# Editing a minibinder against ATP synthase subunit delta

The target was the delta subunit of a Bacteroidota ATP synthase, possibly a single domain of it.

Target sequence: MSTSRIASRYSKSLIDMATTSGKLDAIKEDMEMVAAICAESQDLRNLLKNPIVKSKDKIAVLNRVFSGTDTTTQEFIAYLTDKRRENELPNVASQYISTYNEIKGIASATVVSATPLSEDPMGKMKTYVSSLLSIKDIELNNVVDPSIIGGVIVKHEDRLLDKSVSKELREIRKQLIYN

Starting design: SRRSRRRSRWRRRIARVKRAMRLLNLLIKLIQQFYKAFRGAGDSDEVREILDEMARDAIELIADLLA

Backbone model:
């Protein structure tokens, strides 16, 4: 819910640049890598927030971390860092991906599971959710919550489908206690 | 599959980046502790230049790890 207005503005600028240059897909792949790396490295996030590290040095590090990305991506990251907004980079990446999906007609849904879903169950889940919601293209995000015990909870926009074991046990307990 | 190979490449890149950033963070912390220890000892401009050179050396080391 809490979406940064700063991230929104910069992500829109990047979408506009990518659209104009015909690089929308390439930069989307780059933003997925940016989001993944930023999510996985607390030390990188700490570096970006560290006010003692000069912007020039942050840019040098970010160029190395993201050396495999498109030149437009690297220039944008340098620009964002020059504006002292590098701490927003994960939010900008997330917003770019969201806007990209909107442009391409790709819906997003969250699958909550008790344990991480591997690639094969994830593919089957994508087909199931796509059919259930009558959505042609869907991207699934897996969130792990052991408290559901088993099964899945599917969240899409305001819709929730709870097929968890924990729900089933709660329903059985209610029948046993209140009847 | 193409998506599976992409995910494998990302996992290896992420692991390398995590190790490199851990090391860089530790080096920067060490450099900052040296600054604290020496900030009352003589020429502060000279100390700053030494710390800047140490920071650049740390960044070059990280570049080698990420190459």
């Amino acid at each position: 819910m809490s979406t940064s207005r700063i991230a929104s503005r910069y992500s829109k600028s990047l979408i506009d640049m990518a659209t104009t240059s015909g690089k929308l897909d390439a930069i989307k792949e780059d933003m997925e890598m940016v989001a993944a790396i930023c999510a996985e490295s607390q030390d990188l996030r700490n570096l970006l927030k560290n006010p003692i590290v000069k912007s020039k040095d942050k840019i040098a590090v970010l160029n190395r971390v993201f050396s495999g990305t498109d030149t437009t991506t690297q220039e944008f990251i340098a620009y964002l860092t020059d504006k002292r907004r590098e701490n927003e980079l994960p939010n900008v990446a997330s917003q770019y991906i969201s806007t990209y999906n909107e442009i391409k007609g790709i819906a997003s849904a969250t699958v909550v599971s008790a344990t991480p879903l591997s690639e094969d169950p994830m593919g089957k889940m994508k087909t199931y959710v796509s059919s259930l919601l009558s959505i042609k293209d869907i991207e699934l995000n897996n969130v792990v919550d052991p408290s559901i015990i088993g099964g899945v909870i599917v969240k899409h926009e305001d819709r929730l489908l709870d097929k968890s074991v924990s729900k089933e046990l709660r329903e059985i307990r209610k029948q046993l206690i209140y009847n | 599959s193409r998506r599976s190979r992409r995910r494998s490449r990302w996992r290896r890149r992420i692991a390398r980046v995590k190790r490199a950033m851990r090391l860089l963070n530790l080096l920067i912390k060490l450099i900052q502790q040296f600054y604290k220890a020496f900030r009352g000892a003589g020429d502060s401009d000279e100390v700053r230049e030494i710390l800047d050179e140490m920071a650049r050396d740390a960044i070059e080391l990280i570049a080698d790890l990420l190459a």

The 67-residue binder lay with two helices against a mostly helical part of the target. Along its first helix, W10, I14, V17, M21 and L24 met a nonpolar stretch that included target M33, A36, I37, L44, L47, V61 and V65. Binder R6 and K18 formed salt bridges with target E32 and E40. On the second helix, D52 paired with target K54, while I59, A63 and L66 rested along the target's D57–V65 segment.

All structures and binding outcomes here were computed, not measured.

## 1. K18S and Q32A

Binder K18 lay against target E40 and S41, forming a salt bridge with E40; binder Q32 grazed target N50 and I52. Compared with the parent sequence, the mutant's predicted binding was inferior.

It could not be placed reliably. Serine is short and uncharged, so losing the salt bridge was a plausible cause, though Q32A may have contributed.

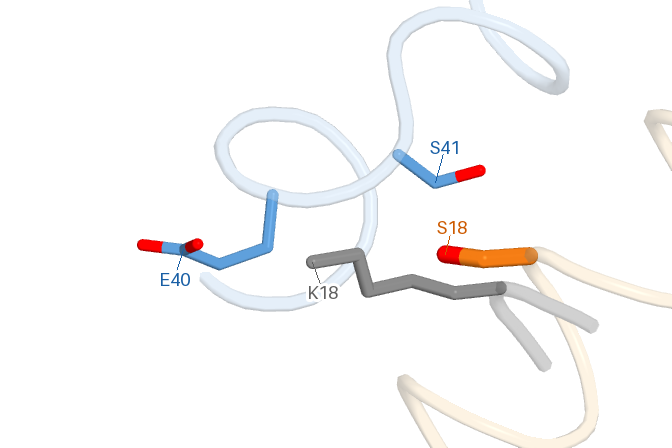
Binder edit K18S beside target E40 and S41, with the old side chain gray, the new one orange and target residues blue. These views use one predicted model apiece and draw its polar contacts as dashes; some don't hold up in repeat predictions, and the text doesn't count them.

## 2. M21E and L66K

Binder M21 nestled among target D43, L44, V61 and V65, and binder L66 touched target R64 and V65. The modelled interaction suffered greatly.

No dependable pose emerged. Glutamate would bring a negative charge into a largely nonpolar site beside target D43, and lysine a positive one beside R64. Either could have been costly.

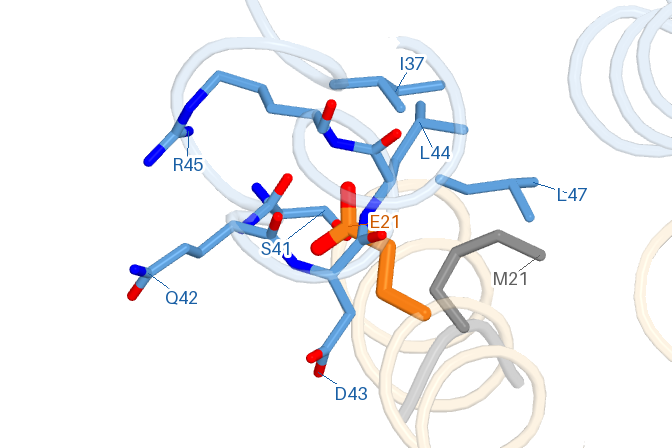
M21E laid onto the earlier design's pose, with target residues including D43, L44 and L47.

## 3. S4D and M21I

Binder S4 only brushed target E119, whereas M21 sat centrally, against target L44, V61 and V65. The predicted verdict was an impaired binder.

The pose was again uncertain. Isoleucine is nonpolar, but its branched shape may not reach where flexible methionine did. The new aspartate might also have repelled target E119.

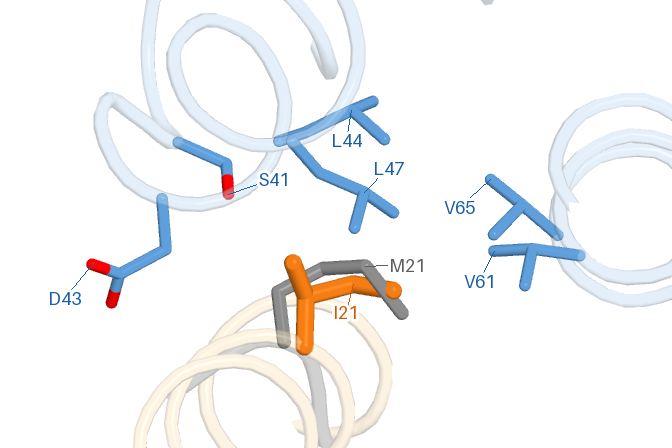
M21I among target D43, L44, V61 and V65.

## 4. V17M and A63V

Binder V17 touched target I37 and V65, and binder A63 touched target R64. The mutant underperformed the parent sequence in the predictions.

Both new residues reached further, M17 adding target S41 and V63 adding target A60 and V61. However, binder R6 and W10 lost target E32, binder I14 lost target A36, and binder R56 approached the like-charged target K56. The extra bulk may have shifted the binder.

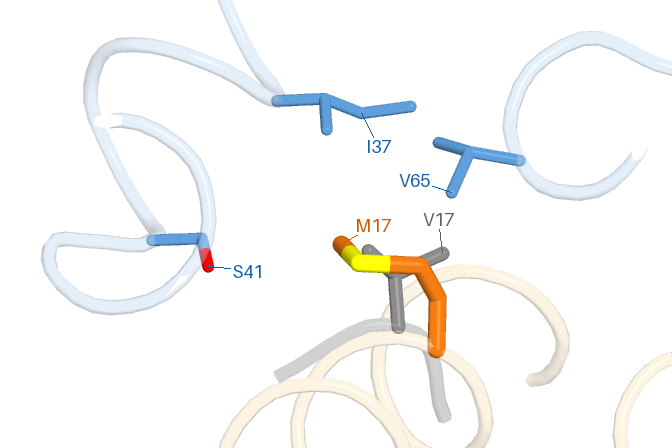
V17M with target I37, S41 and V65.

## 5. R3K and A63K

Binder R3 sat near the like-charged target K126, and A63 rested on target R64. Predicted binding was judged about equivalent, and the parent sequence stayed.

K3 had no consistent partner. K63 still leaned on target R64 and added a hydrogen bond through its own backbone. Lysine seemed tolerable there despite the neighboring positive charge.

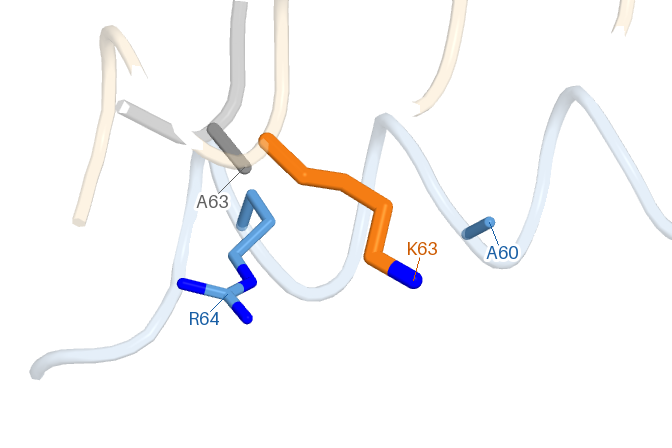
A63K beside target A60 and R64.

## 6. K18R and I28Q

Binder K18 bridged to target E40, while binder I28 skimmed target L47, N50 and V53. Against the parent sequence, computed binding proved inferior.

The model gave no trustworthy placement. Arginine kept the charge, so lysine's size and geometry may have mattered too. Alternatively, polar Q28 may have suited its nonpolar neighbors poorly.

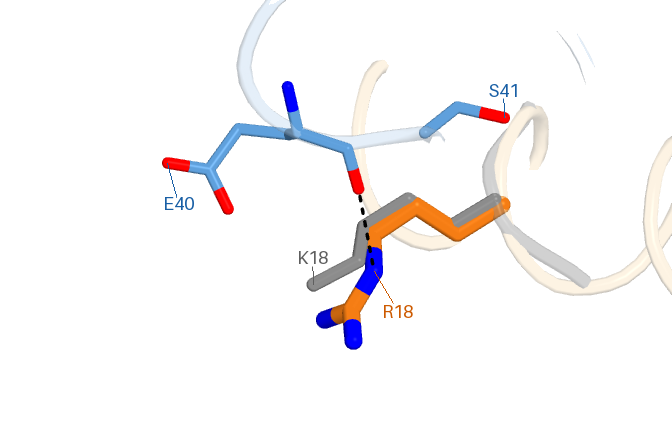
K18R beside target E40 and S41.

## 7. R13W and A63E

Binder R13 hydrogen-bonded to the backbone of target R64 and V65, and A63 touched target R64. The predicted interaction benefited greatly, and this mutant became the parent sequence.

W13 kept the bond to V65's backbone and also lay against that residue. Tryptophan offers both a hydrogen-bond donor and a broad nonpolar face, which probably suited the site. E63 touched target R64 with complementary charge, though no salt bridge appeared. Binder R6 lost its bridge to target E32. Neither edit could be credited alone.

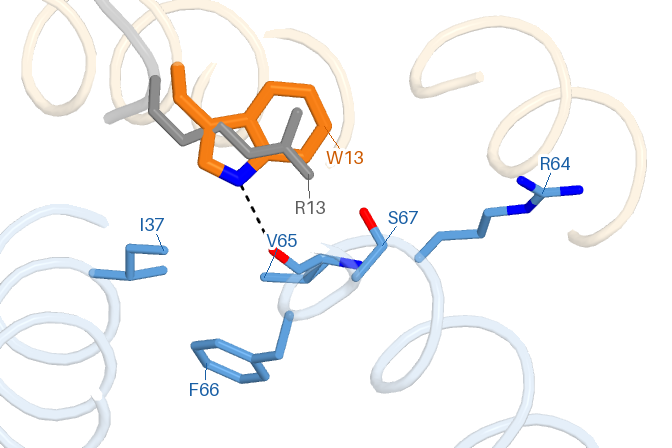
R13W with target I37, R64, V65, F66 and S67.

## 8. W13F and K18Q

Binder W13 covered target V65 and bonded to its backbone; K18 paired with target E40. The verdict from modelling was a severely impaired binder.

Its position on the target was unresolved. Phenylalanine lacks tryptophan's ring NH and glutamine lacks lysine's charge, so two polar anchors were probably removed together.

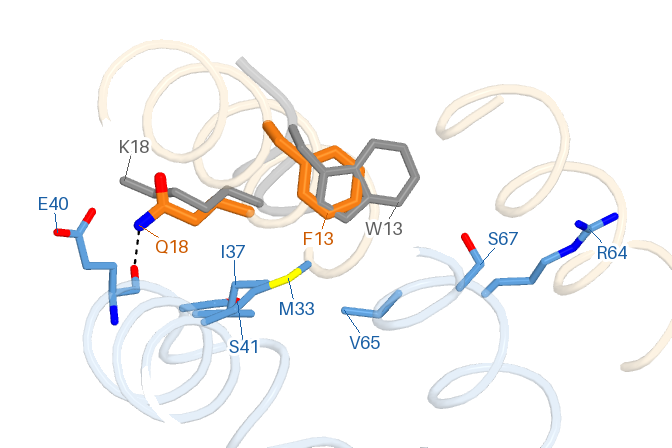
K18Q and W13F with target residues including E40, S41, R64 and V65.

## 9. I14V and D52S

Binder I14 contacted target I37 and E40, and binder D52 formed a salt bridge with target K54. In prediction, the mutant fell short of the parent sequence.

The shorter V14 kept E40 but lost I37. S52 touched target I52 and K54, bonding to I52's backbone, while binder E49 took over the bridge to K54. Binder L51 reached target I52, and W10 moved from target E32 to A36. The gains apparently did not offset the losses.

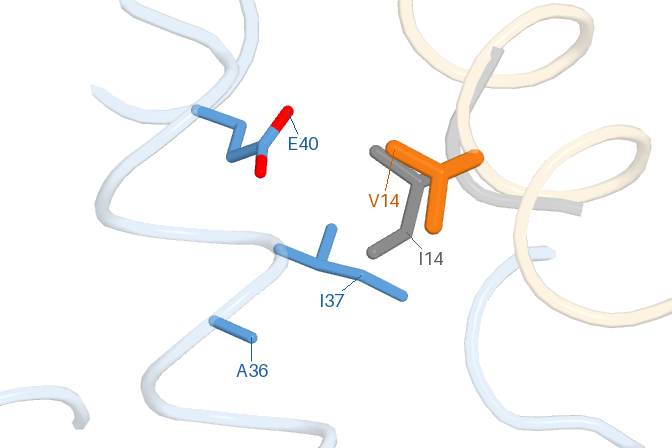
I14V with target A36, I37 and E40.

## 10. I14T and V17I

Binder I14 spanned target I37 and E40, and V17 touched target V65. Computed binding was judged far worse.

T14 retained only E40, and I17 gained no new partner. Binder R22 and I28 picked up target D43 and V53, respectively. Losing I37 again suggested that position 14 needed isoleucine's nonpolar reach, although crowding by I17 remained possible.

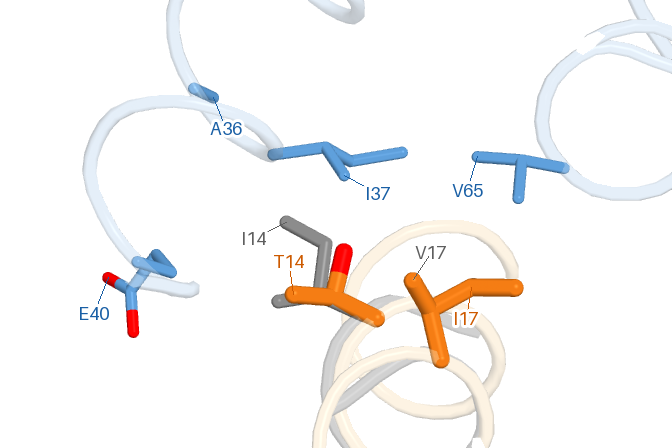
I14T and V17I with target A36, I37, E40 and V65.

## 11. I14Y and N25Q

Binder I14 lay against target I37 and E40, and binder N25 hydrogen-bonded to target D43. The mutant's predicted binding was far inferior to that of the parent sequence.

No convincing complex resulted. Tyrosine may have been too bulky where valine and threonine seemed too small, and the longer glutamine could have misaligned the bond to D43.

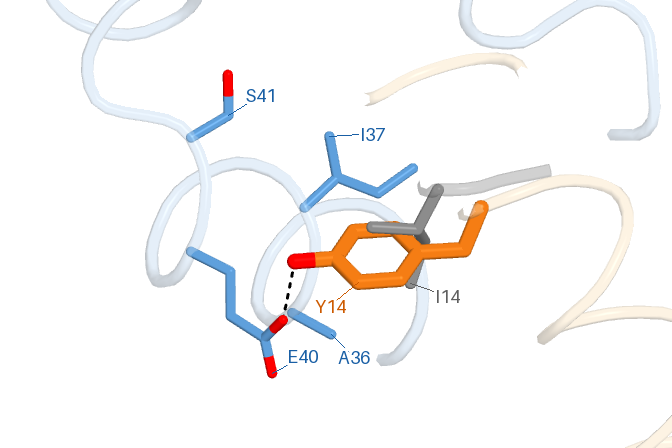
I14Y with target A36, I37, E40 and S41.

## 12. W10K and L51R

Binder W10 rested on target E32 and M33; binder L51 had no lasting target contact. The modelled interaction benefited, and both edits were carried forward.

K10 kept only the M33 contact, and R51 lay near the like-charged target K54. Lysine might have suited the acidic surroundings of target E32, but the contacts did not explain the gain.

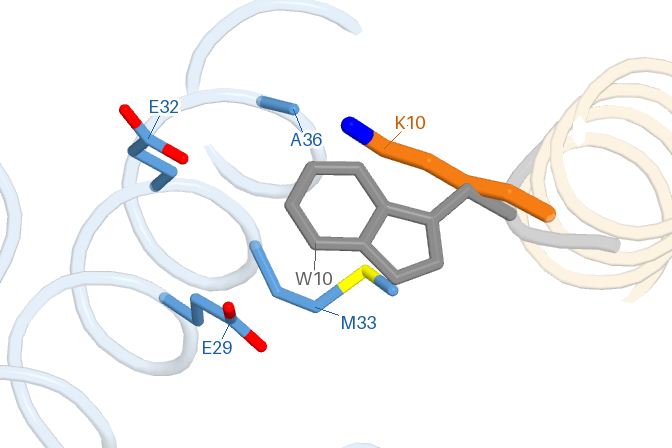
W10K with target E29, E32, M33 and A36.

## 13. R3K and R56L

Binder R3 now had no regular partner, and binder R56 lightly touched target D57. The predicted verdict was a greatly impaired binder.

K3 grazed target E119, and L56 still brushed D57, changes too small to explain the drop. R3K had appeared in an earlier neutral mutant, so suspicion fell tentatively on R56L, which removed a positive charge near D57.

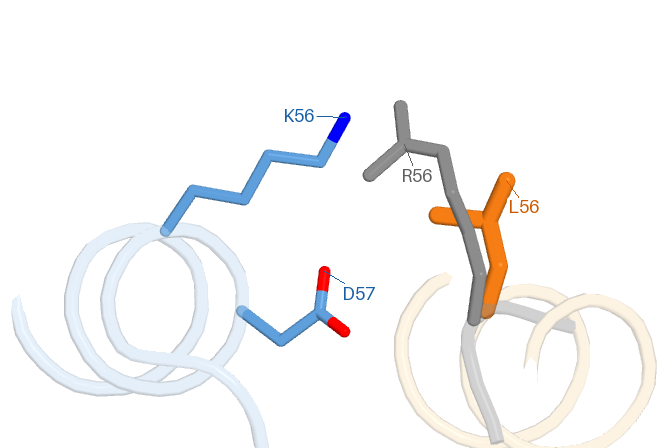
R56L near target K56 and D57.

## 14. A55I and I59V

Binder A55 made no persistent target contact, while I59 touched target D57 and V61. The mutant was predicted to outperform the parent sequence and replaced it.

I55 reached target I52, as did binder R51, and the smaller V59 kept both partners. Covering this nonpolar loop residue probably helped, though the two edits were not separated.

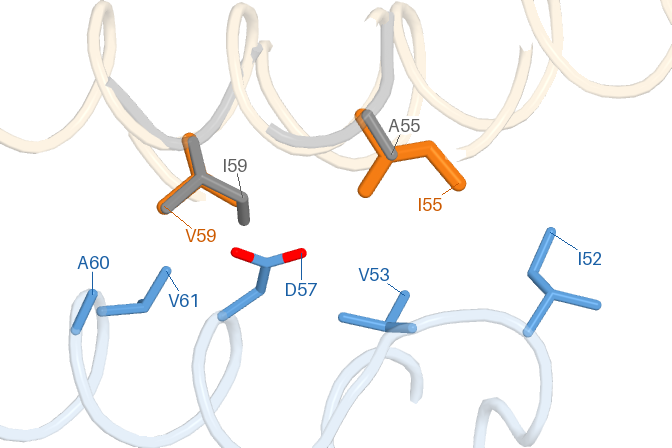
I59V and A55I with target I52, V53, D57, A60 and V61.

## 15. I28L and E63V

Binder I28 skimmed target L47, N50, I52 and V53. Binder E63 contacted target A60 and R64, bonding to R64 through its own backbone. Predicted binding was judged about equivalent, so the parent sequence was retained.

L28 and binder I55 both settled against target V53. V63 kept A60 and R64 but lost the hydrogen bond. Either these changes offset each other or neither mattered much.

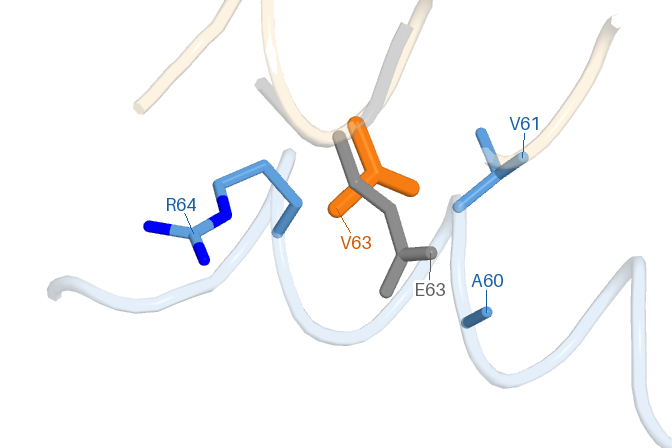
E63V with target A60, V61 and R64.

## The final design and what the target favors

The best design was mutant 14, carrying W10K, R13W, L51R, A55I, I59V and A63E. Its interface was confidently modelled, and its predicted binding far exceeded that of the starting design.

Final design: SRRSRRRSRKRRWIARVKRAMRLLNLLIKLIQQFYKAFRGAGDSDEVREIRDEMIRDAVELIEDLLA

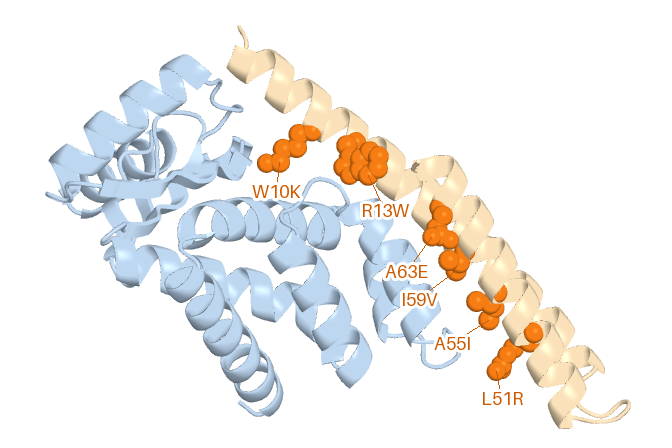
The whole final complex, with the target pale blue, the binder pale orange and side chains differing from the start as orange spheres.

Because edits came in pairs, individual preferences remained inferences. On the binder's first helix, the predictions favored closely fitted nonpolar side chains: I14 against target I37, V17 against target V65, and M21 against target L44 and V61. Around these, they favored binder W13 covering and bonding to target V65, K18 pairing with target E40, and N25 bonding to target D43.

On the second helix, they favored binder I55 against target I52, V59 against target V61, and acidic D52 opposite target K54. Binder position 63 appeared to accept varied side chains, and position 10 did not need an aromatic ring.

The predictions argued against resizing binder positions 14 and 17, introducing charge or branching at 21, replacing K18 even with arginine, and possibly removing R56's charge.